A nanobody against a gammaproteobacterial response regulator

An arginine stands on a helix at this site, its positive charge beside a largely hydrophobic stretch of strand and loop. It belongs to the target, a response regulator from Gammaproteobacteria, or possibly one domain of it. All structures and binding outcomes here were computed, not measured.

Target sequence: MKPLQRILHVEDDISIQEVTKLALEVVGGLEITSCDDGQAAIARAHEWQPDLVLLDVMMPGIDGPTTLAKLREQPSTQSIPVVFIPPHSRGC

Starting nanobody sequence: QVQLQESGGGLVQAGGSLRLSCVASGRPSDLVSMVWFRQAPGKERKFVAAIQGGYTYYAESVKGRFTISRDNAKNTVHLQMNSLKPEDTAVYYCHSDSIVRLRTYWGKGTQVTVSS

Modelled complex:
Amino acid sequence: MKPLQRILHVEDDISIQEVTKLALEVVGGLEITSCDDGQAAIARAHEWQPDLVLLDVMMPGIDGPTTLAKLREQPSTQSIPVVFIPPHSRGC
Amino acid sequence: QVQLQESGGGLVQAGGSLRLSCVASGRPSDLVSMVWFRQAPGKERKFVAAIQGGYTYYAESVKGRFTISRDNAKNTVHLQMNSLKPEDTAVYYCHSDSIVRLRTYWGKGTQVTVSS
């Protein structure tokens, strides 16, 4: 079983990127890299090979579900688990 | 080991309805989300709908026509497909991810054919 170490966070809001990075680093041993759109996420996932992708659903350009579909088409990333981040869970 | 099994596919006239089911077995509590993809002949697999933590997500082409729902007691996810069109013809796949195991899982697929 491979330990969770590298997380790619796909989020267009820089403040949310920063808060998420701080929160996850407290867990210890986690590396967080952020991307601000789905196209960049596809390339970065290939290059960096994260253990997990945290994927915001509502982004400009290609949305979260489209990004998931692209990750599943690319052989180098098709096995990386993806978790969606709900857009309104904190605003309510 | 998690296993995913789809059912409920078939042949239906345009404008009709079908209800797909995906049953998860093995360690289904490890699964984060349940996602439906579909693949038309000669085409790439495309996202249809997903359910995770009470949130639902839909491809634009199916919004208002398809509804995804989850029965946690039976480890089953349903896709209610209404107002079907010939372009909905595809093999429908159930897909899920486990953070605990860092793995992805696919069902074997169920054929949906919509005649004009």
């Amino acid at each position: 079983m491979k330990p969770l170490q590298r997380i790619l966070h796909v989020e267009d809001d820089i403040s949310i990127q920063e808060v998420t990075k701080l929160a996850l680093e407290v867990v210890g041993g986690l590396e967080i890299t952020s991307c601000d759109d789905g196209q960049a996420a596809i390339a970065r996932a290939h290059e960096w090979q994260p253990d997990l992708v945290l994927l915001d659903v509502m982004m400009p350009g290609i949305d979260g579900p489209t990004t998931l579909a692209k990750l599943r088409e690319q052989p180098s990333t098709q096995s990386i688990p993806v978790v969606f981040i709900p857009p309104h869970s904190r605003g309510c | 080991q998690v296993q995913l099994q789809e059912s409920g596919g078939g042949l239906v006239q345009a404008g009709g309805s079908l209800r797909l089911s995906c049953v998860a077995s093995g360690r289904p509590s490890d699964l984060v989300s349940m996602v439906w993809f579909r693949q038309a002949p000669g085409k790439e697999r495309k996202f249809v709908a997903a359910i995770q933590g009470g949130y639902t997500y839909y491809a634009e082409s199916v919004k208002g026509r398809f509804t995804i729902s989850r029965d946690n007691a039976k480890n089953t996810v349903h896709l209610q497909m209404n107002s079907l069109k010939p372009e909905d013809t595809a093999v429908y796949y159930c897909h899920s991810d486990s953070i605990v195991r860092l793995r992805t899982y696919w069902g074997k697929g169920t054929q949906v054919t919509v005649s004009s």

Numbering is sequential along each chain, with no antibody scheme applied. That arginine, the target's Arg72, initially met the binder's His95, Asp97 and Trp106, while the binder's CDR2 loop lay along the target's Val57, Phe84 and Pro86. Each design changed the running best, at first the starting nanobody.

For Tyr55Trp/Tyr57Arg/Leu102Pro/Arg103Leu, the predicted binding outcome against the running best was a large loss. The binder's Tyr55 had rested on the target's Pro86, Tyr57 on its Val57 and Phe84, and Leu102 on its Leu4. The variant could not be placed reliably, so no single change could be blamed.

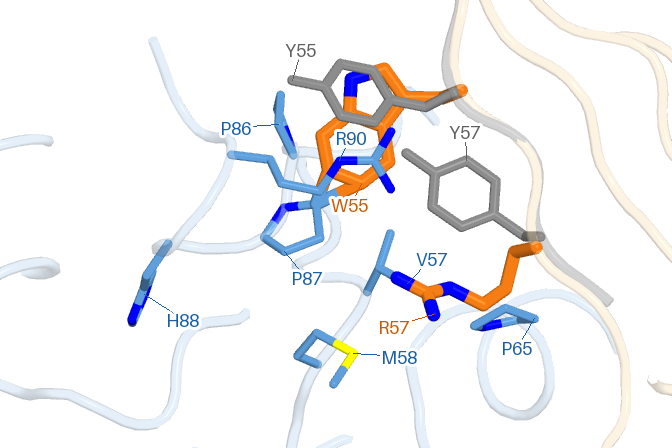
Tyr57Arg and Tyr55Trp near the target's Val57, Pro65 and Pro86, with old side chains gray, new ones orange and target residues blue. These views use one predicted model apiece and draw its polar contacts as dashes; the discussion ignores those that don't recur across predictions.

Relative to the running best, Thr104Leu made the predicted interaction much weaker. This CDR3 threonine had lain against the target's Ser79. No dependable arrangement emerged with leucine, which may have been too bulky for that polar loop.

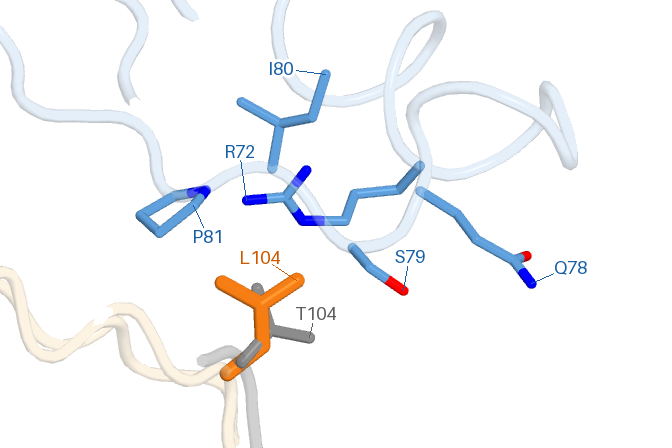
Thr104Leu beside the target's Arg72, Gln78 and Ser79.

The modelled interface for Tyr55Ile/Asp97Phe/Ser98Asp/Thr104Ser was likely far worse than that of the running best, and its geometry was uncertain. The binder's Asp97 had made a salt bridge with the target's Arg72 and a hydrogen bond to its Val82 backbone. Phenylalanine's side chain can make neither, a plausible cost, though the other changes may have contributed.

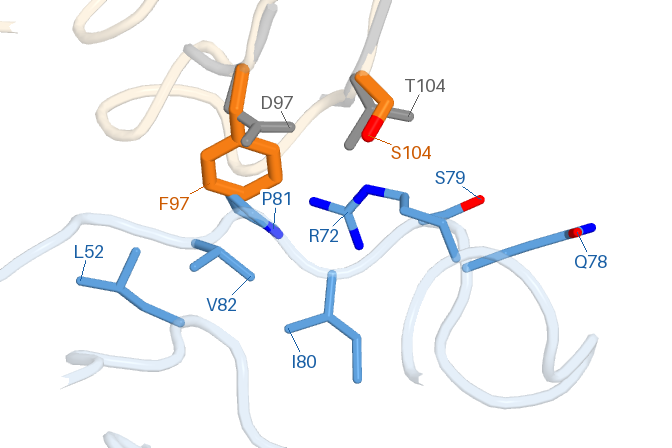
Asp97Phe and Thr104Ser, laid onto the earlier design's pose, near the target's Arg72, Ser79 and Val82.

Ser98Tyr brought a large predicted loss. The CDR3 serine had only grazed the target's Pro81, and the variant had no trustworthy placement. The contacts did not explain this, although a large ring might have disturbed the loop's shape.

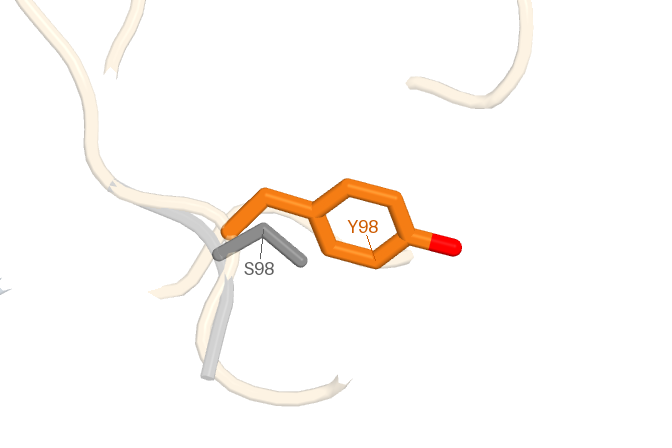
Ser98Tyr, with no target residue close enough to be drawn.

Asp30Asn/Val100Arg/Leu102Arg/Thr104Ser made the predicted interaction neither stronger nor weaker. In CDR3, Arg102 kept leucine's contact with the target's Leu4 and added a salt bridge to its Asp51 and hydrogen bonds to its Lys2 and Pro3 backbone. The binder's Ser104 bonded to the target's Gln78 backbone, and Arg100 settled against its Met1; position 30 stayed out of steady contact. Repulsion between Arg102 and the target's Lys2 may have offset the new bonds. The starting nanobody remained the running best.

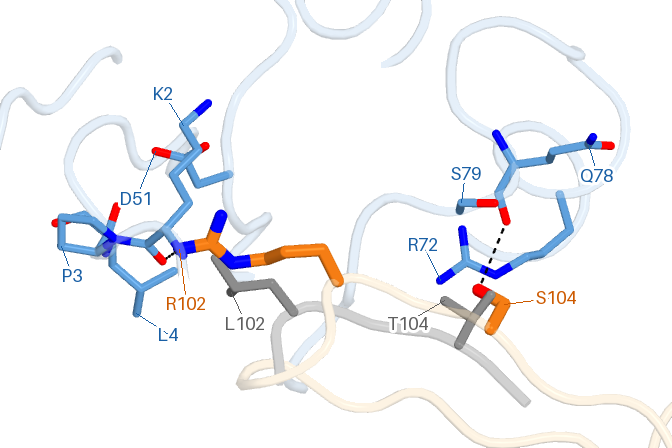
Leu102Arg and Thr104Ser with the target's Lys2, Asp51 and Gln78.

With Gln52Arg/Tyr57Pro/Ser98Thr/Arg103Thr, the computed interface was likely much poorer, and the binder's position was unresolved. In CDR2, Gln52 had lain against the target's Phe84 and hydrogen-bonded to its backbone, and Tyr57 had touched the same residue. Replacing both may have unseated the loop, though neither change was isolated.

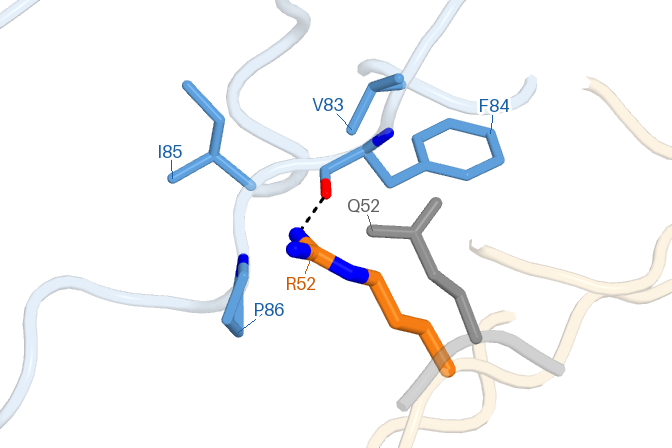
Gln52Arg near the target's Val83, Phe84 and Ile85.

The predicted outcome for Gln52Glu alone was a large loss, again without a reliable structure. Glutamate has nearly glutamine's shape, but it is charged and cannot donate a side-chain hydrogen bond. This suggested that the backbone and ring of the target's Phe84 suited a neutral amide.

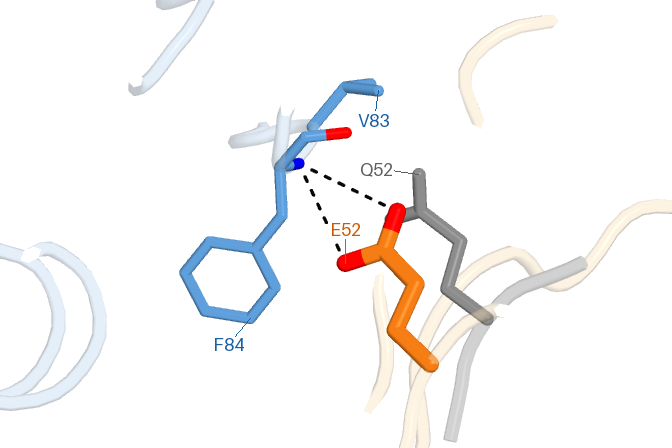
Gln52Glu beside the target's Val83 and Phe84.

Gly54Ser/Ser98Asp/Ile99Leu/Thr104Ala made the predicted interaction weaker. The binder's Ile99 had touched the target's Val83 and Thr104 its Ser79, while Gly54 and Ser98 had little or no contact. The new arrangement was too uncertain to reveal the cause.

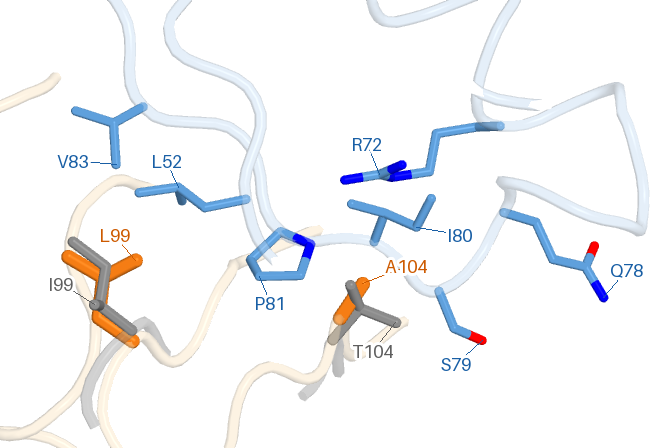
Thr104Ala and Ile99Leu near the target's Leu52, Ser79 and Val83.

The modelled interface for Val32Thr was likely equal to that of the running best. This CDR1 valine had leaned on the target's Val83, which the more polar threonine only brushed. That contact apparently mattered little, and the change was not kept.

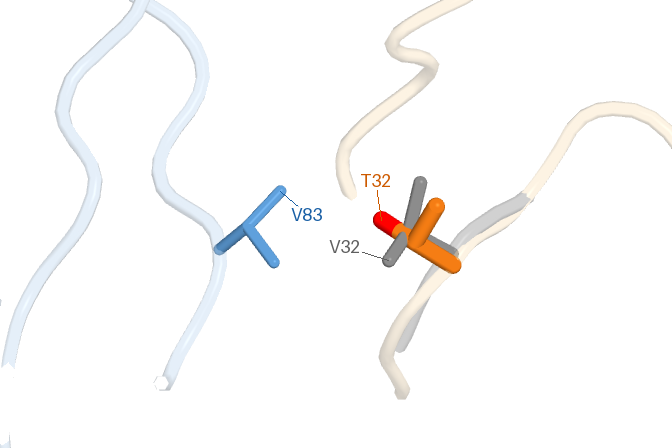
Val32Thr next to the target's Val83.

For Ala50Leu, the predicted binding outcome was a large gain. The CDR2 alanine had scarcely reached the target's Phe84, whereas leucine lay against both Phe84 and Pro65, probably filling a hydrophobic gap. Its neighbors adjusted: the binder's Tyr55 reached the target's Val57, Tyr57 left the target's Phe84 and hydrogen-bonded to its Asp63, and Val35 lost touch with its Leu68. This design became the running best.

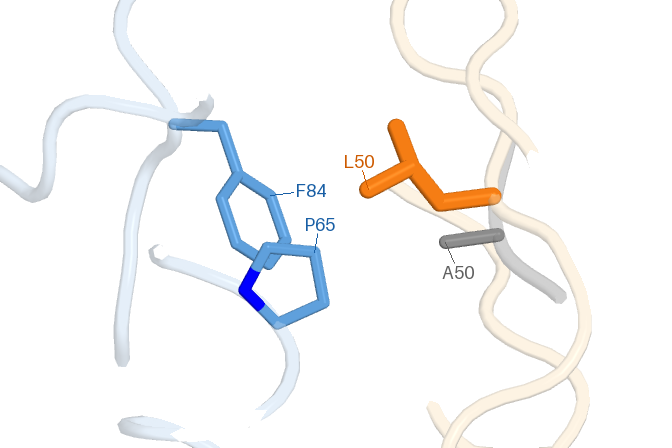
Ala50Leu with the target's Pro65 and Phe84.

Relative to that design, Leu50Met/His95Glu/Arg103Met/Thr104Ser made the predicted interaction much weaker. The binder's Met50 kept the target's Phe84 but missed its Pro65. Glu95 replaced histidine's hydrogen bond and packing against the target's Arg72 with a salt bridge, and Ser104 bonded to the target's Gln78 and Ser79, while Asp97 lost its bond to the target's Val82. A second acid near the binder's Asp97 may have been unfavorable, but the changes could not be separated.

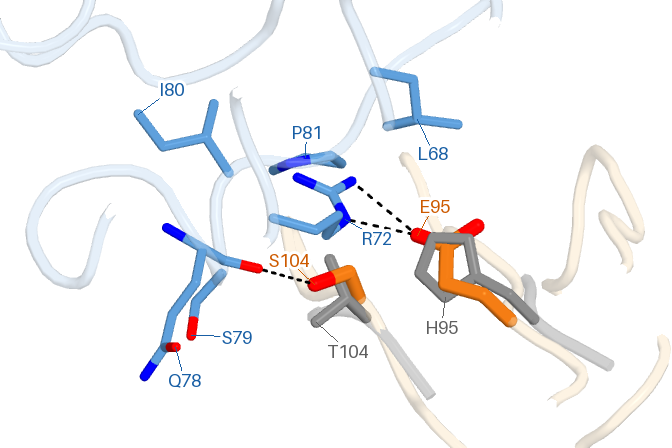
Thr104Ser and His95Glu around the target's Arg72, Gln78 and Ser79.

The computed interface for Thr104Lys was likely far worse than the running best's. Lysine kept threonine's contacts with the target's Arg72 and Ser79 and added Gln78. Elsewhere, the binder's Ile99 came away from the target's Val83, and Glu44 gained a salt bridge to its Lys70. As with leucine, size may have been the trouble, here compounded by a positive charge beside the target's arginine.

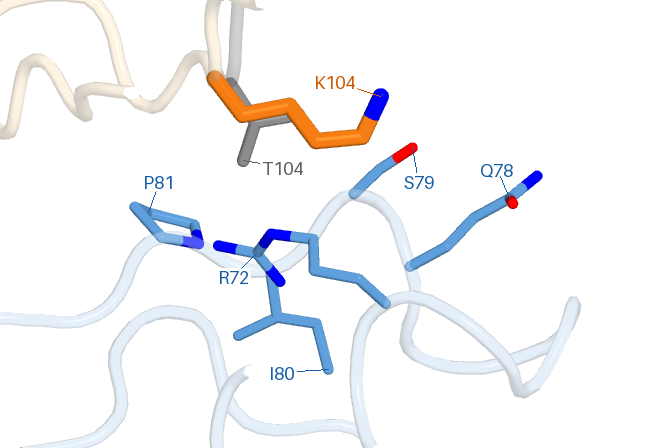
Thr104Lys beside the target's Arg72, Gln78 and Ser79.

Tyr57Trp came out as a predicted loss. Both rings covered the target's Val57, Met58 and Pro65, but tryptophan lacked tyrosine's hydrogen bond to the target's Asp63. The larger ring thus seemed to give up a polar contact without finding new partners.

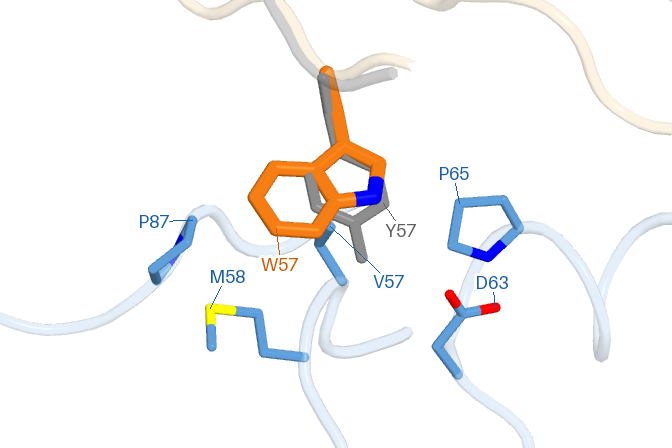
Tyr57Trp near the target's Val57, Met58, Asp63 and Pro65.

Ile99Leu left the predicted interaction about as strong as before. Leucine kept the target's Val83 and also reached its Leu52, while the binder's Asp97 lost its bond to the target's Val82 backbone. Either aliphatic shape appeared to suit this hydrophobic spot, and isoleucine stayed.

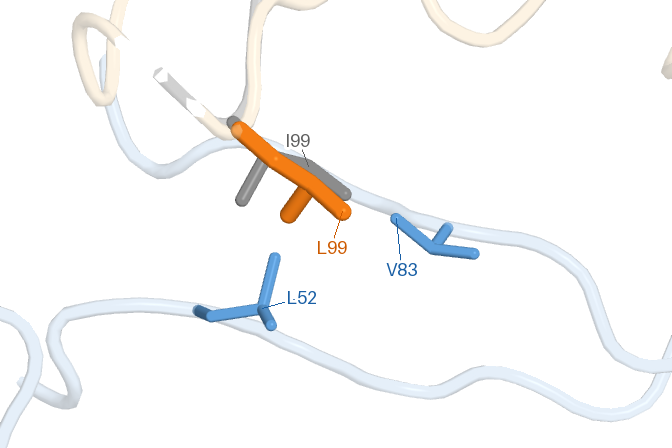
Ile99Leu with the target's Leu52 and Val83.

The modelled interface for Met34Thr/Tyr55Trp/Leu102Arg/Thr104Ser was likely better than that of the running best. The binder's Trp55 gave up the target's Val57 but spread across its Phe84, Ile85, Pro86 and Pro87, a surface suited to a broad ring. Arg102 exchanged leucine's nonpolar contacts for a salt bridge with the target's Asp51 and a bond to its Lys2 backbone. Ser104 hydrogen-bonded to the target's Arg72 and Gln78 backbone, and Thr34 made no steady contact. Meanwhile the binder's Leu50 lost the target's Pro65 and Tyr57 its bond to the target's Asp63, so neither contact seemed essential. No one change could take the credit, and all four were carried forward.

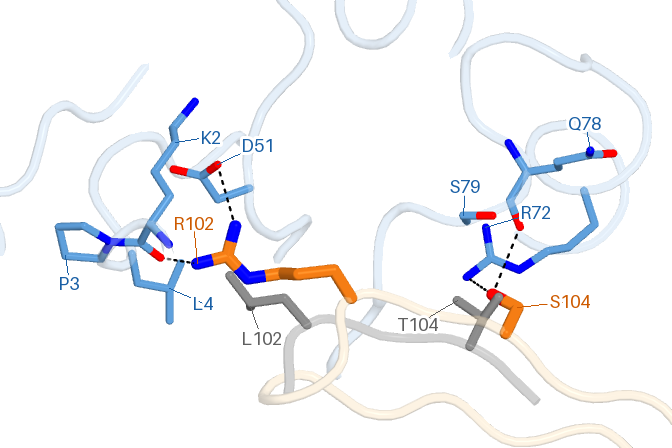
Leu102Arg and Thr104Ser with the target's Lys2, Asp51, Arg72 and Gln78.

For Asp97Glu, the predicted outcome against this new running best was a loss. Glutamate preserved the salt bridge to the target's Arg72 and the bond to its Val82 backbone, but no longer rested against its Pro81. Charge alone seemed insufficient, and the shorter acid probably fitted more snugly.

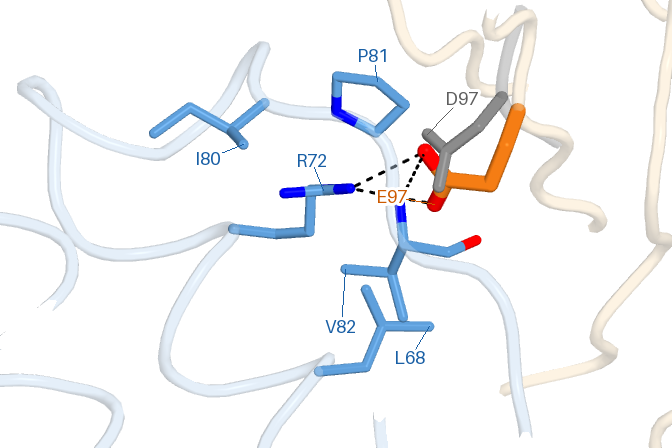
Asp97Glu near the target's Arg72, Pro81 and Val82.

Tyr57Leu/Ser98Val/Val100Leu/Ser104Tyr made the predicted interaction much weaker. The binder's Leu57 kept the target's Val57 but lost its Met58 and Pro65, Leu100 hardly reached its Met1, and Val98 had no steady contact. Tyr104 lay against the target's Arg72, Gln78 and Ser79 without serine's hydrogen bonds. Thinner packing at 57 and bulk at 104 were both plausible causes.

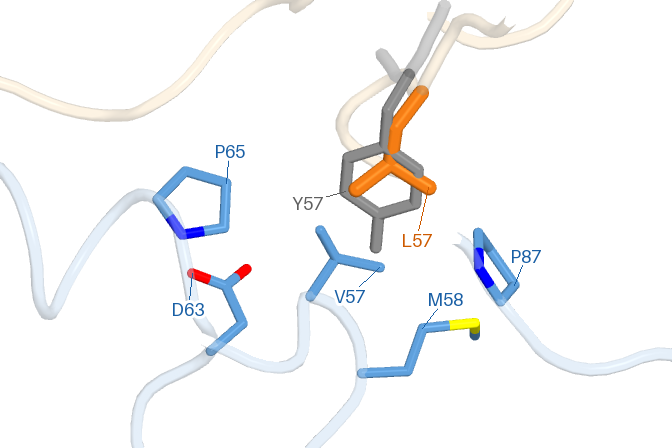
Tyr57Leu near the target's Val57, Met58 and Pro65.

The best design overall was Met34Thr/Ala50Leu/Tyr55Trp/Leu102Arg/Thr104Ser. It was predicted to bind far better than the start, with moderate confidence in the modelled interface.

Final nanobody sequence: QVQLQESGGGLVQAGGSLRLSCVASGRPSDLVSTVWFRQAPGKERKFVALIQGGWTYYAESVKGRFTISRDNAKNTVHLQMNSLKPEDTAVYYCHSDSIVRRRSYWGKGTQVTVSS

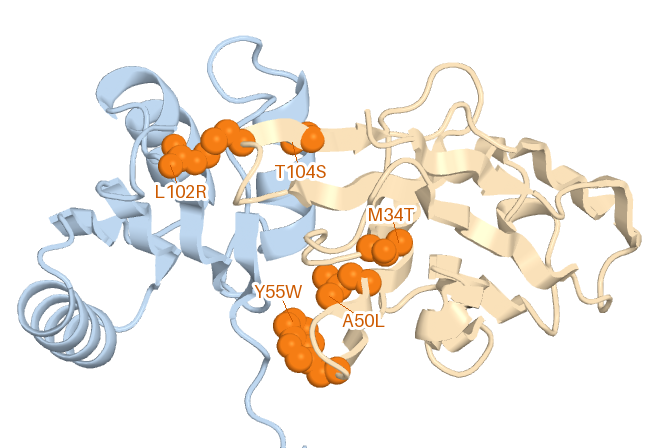
The whole final complex, with the target pale blue, the binder pale orange and side chains that differ from the start as orange spheres.

The predictions favored a binder that covered the target's hydrophobic surface around Phe84: leucine at binder position 50, the clearest single improvement, with neutral glutamine at 52 and tyrosine at 57. Around the target's Arg72, they favored a short acid at binder position 97 and a small hydroxyl-bearing residue at 104, alongside the original His95. Binder position 99 accepted isoleucine or leucine, and the framework's Phe37, Phe47 and Trp106 lay against the target's helix. Tryptophan at 55 and arginine at 102, the latter paired with the target's Asp51, were supported only as part of a group.

The predictions argued against a charge at binder position 52, tryptophan at 57, a longer acid at 97, tyrosine at 98 and large side chains at 104. Extra salt bridges also appeared in designs that were predicted to bind worse, so this target seemed to reward a close fit more than added charge.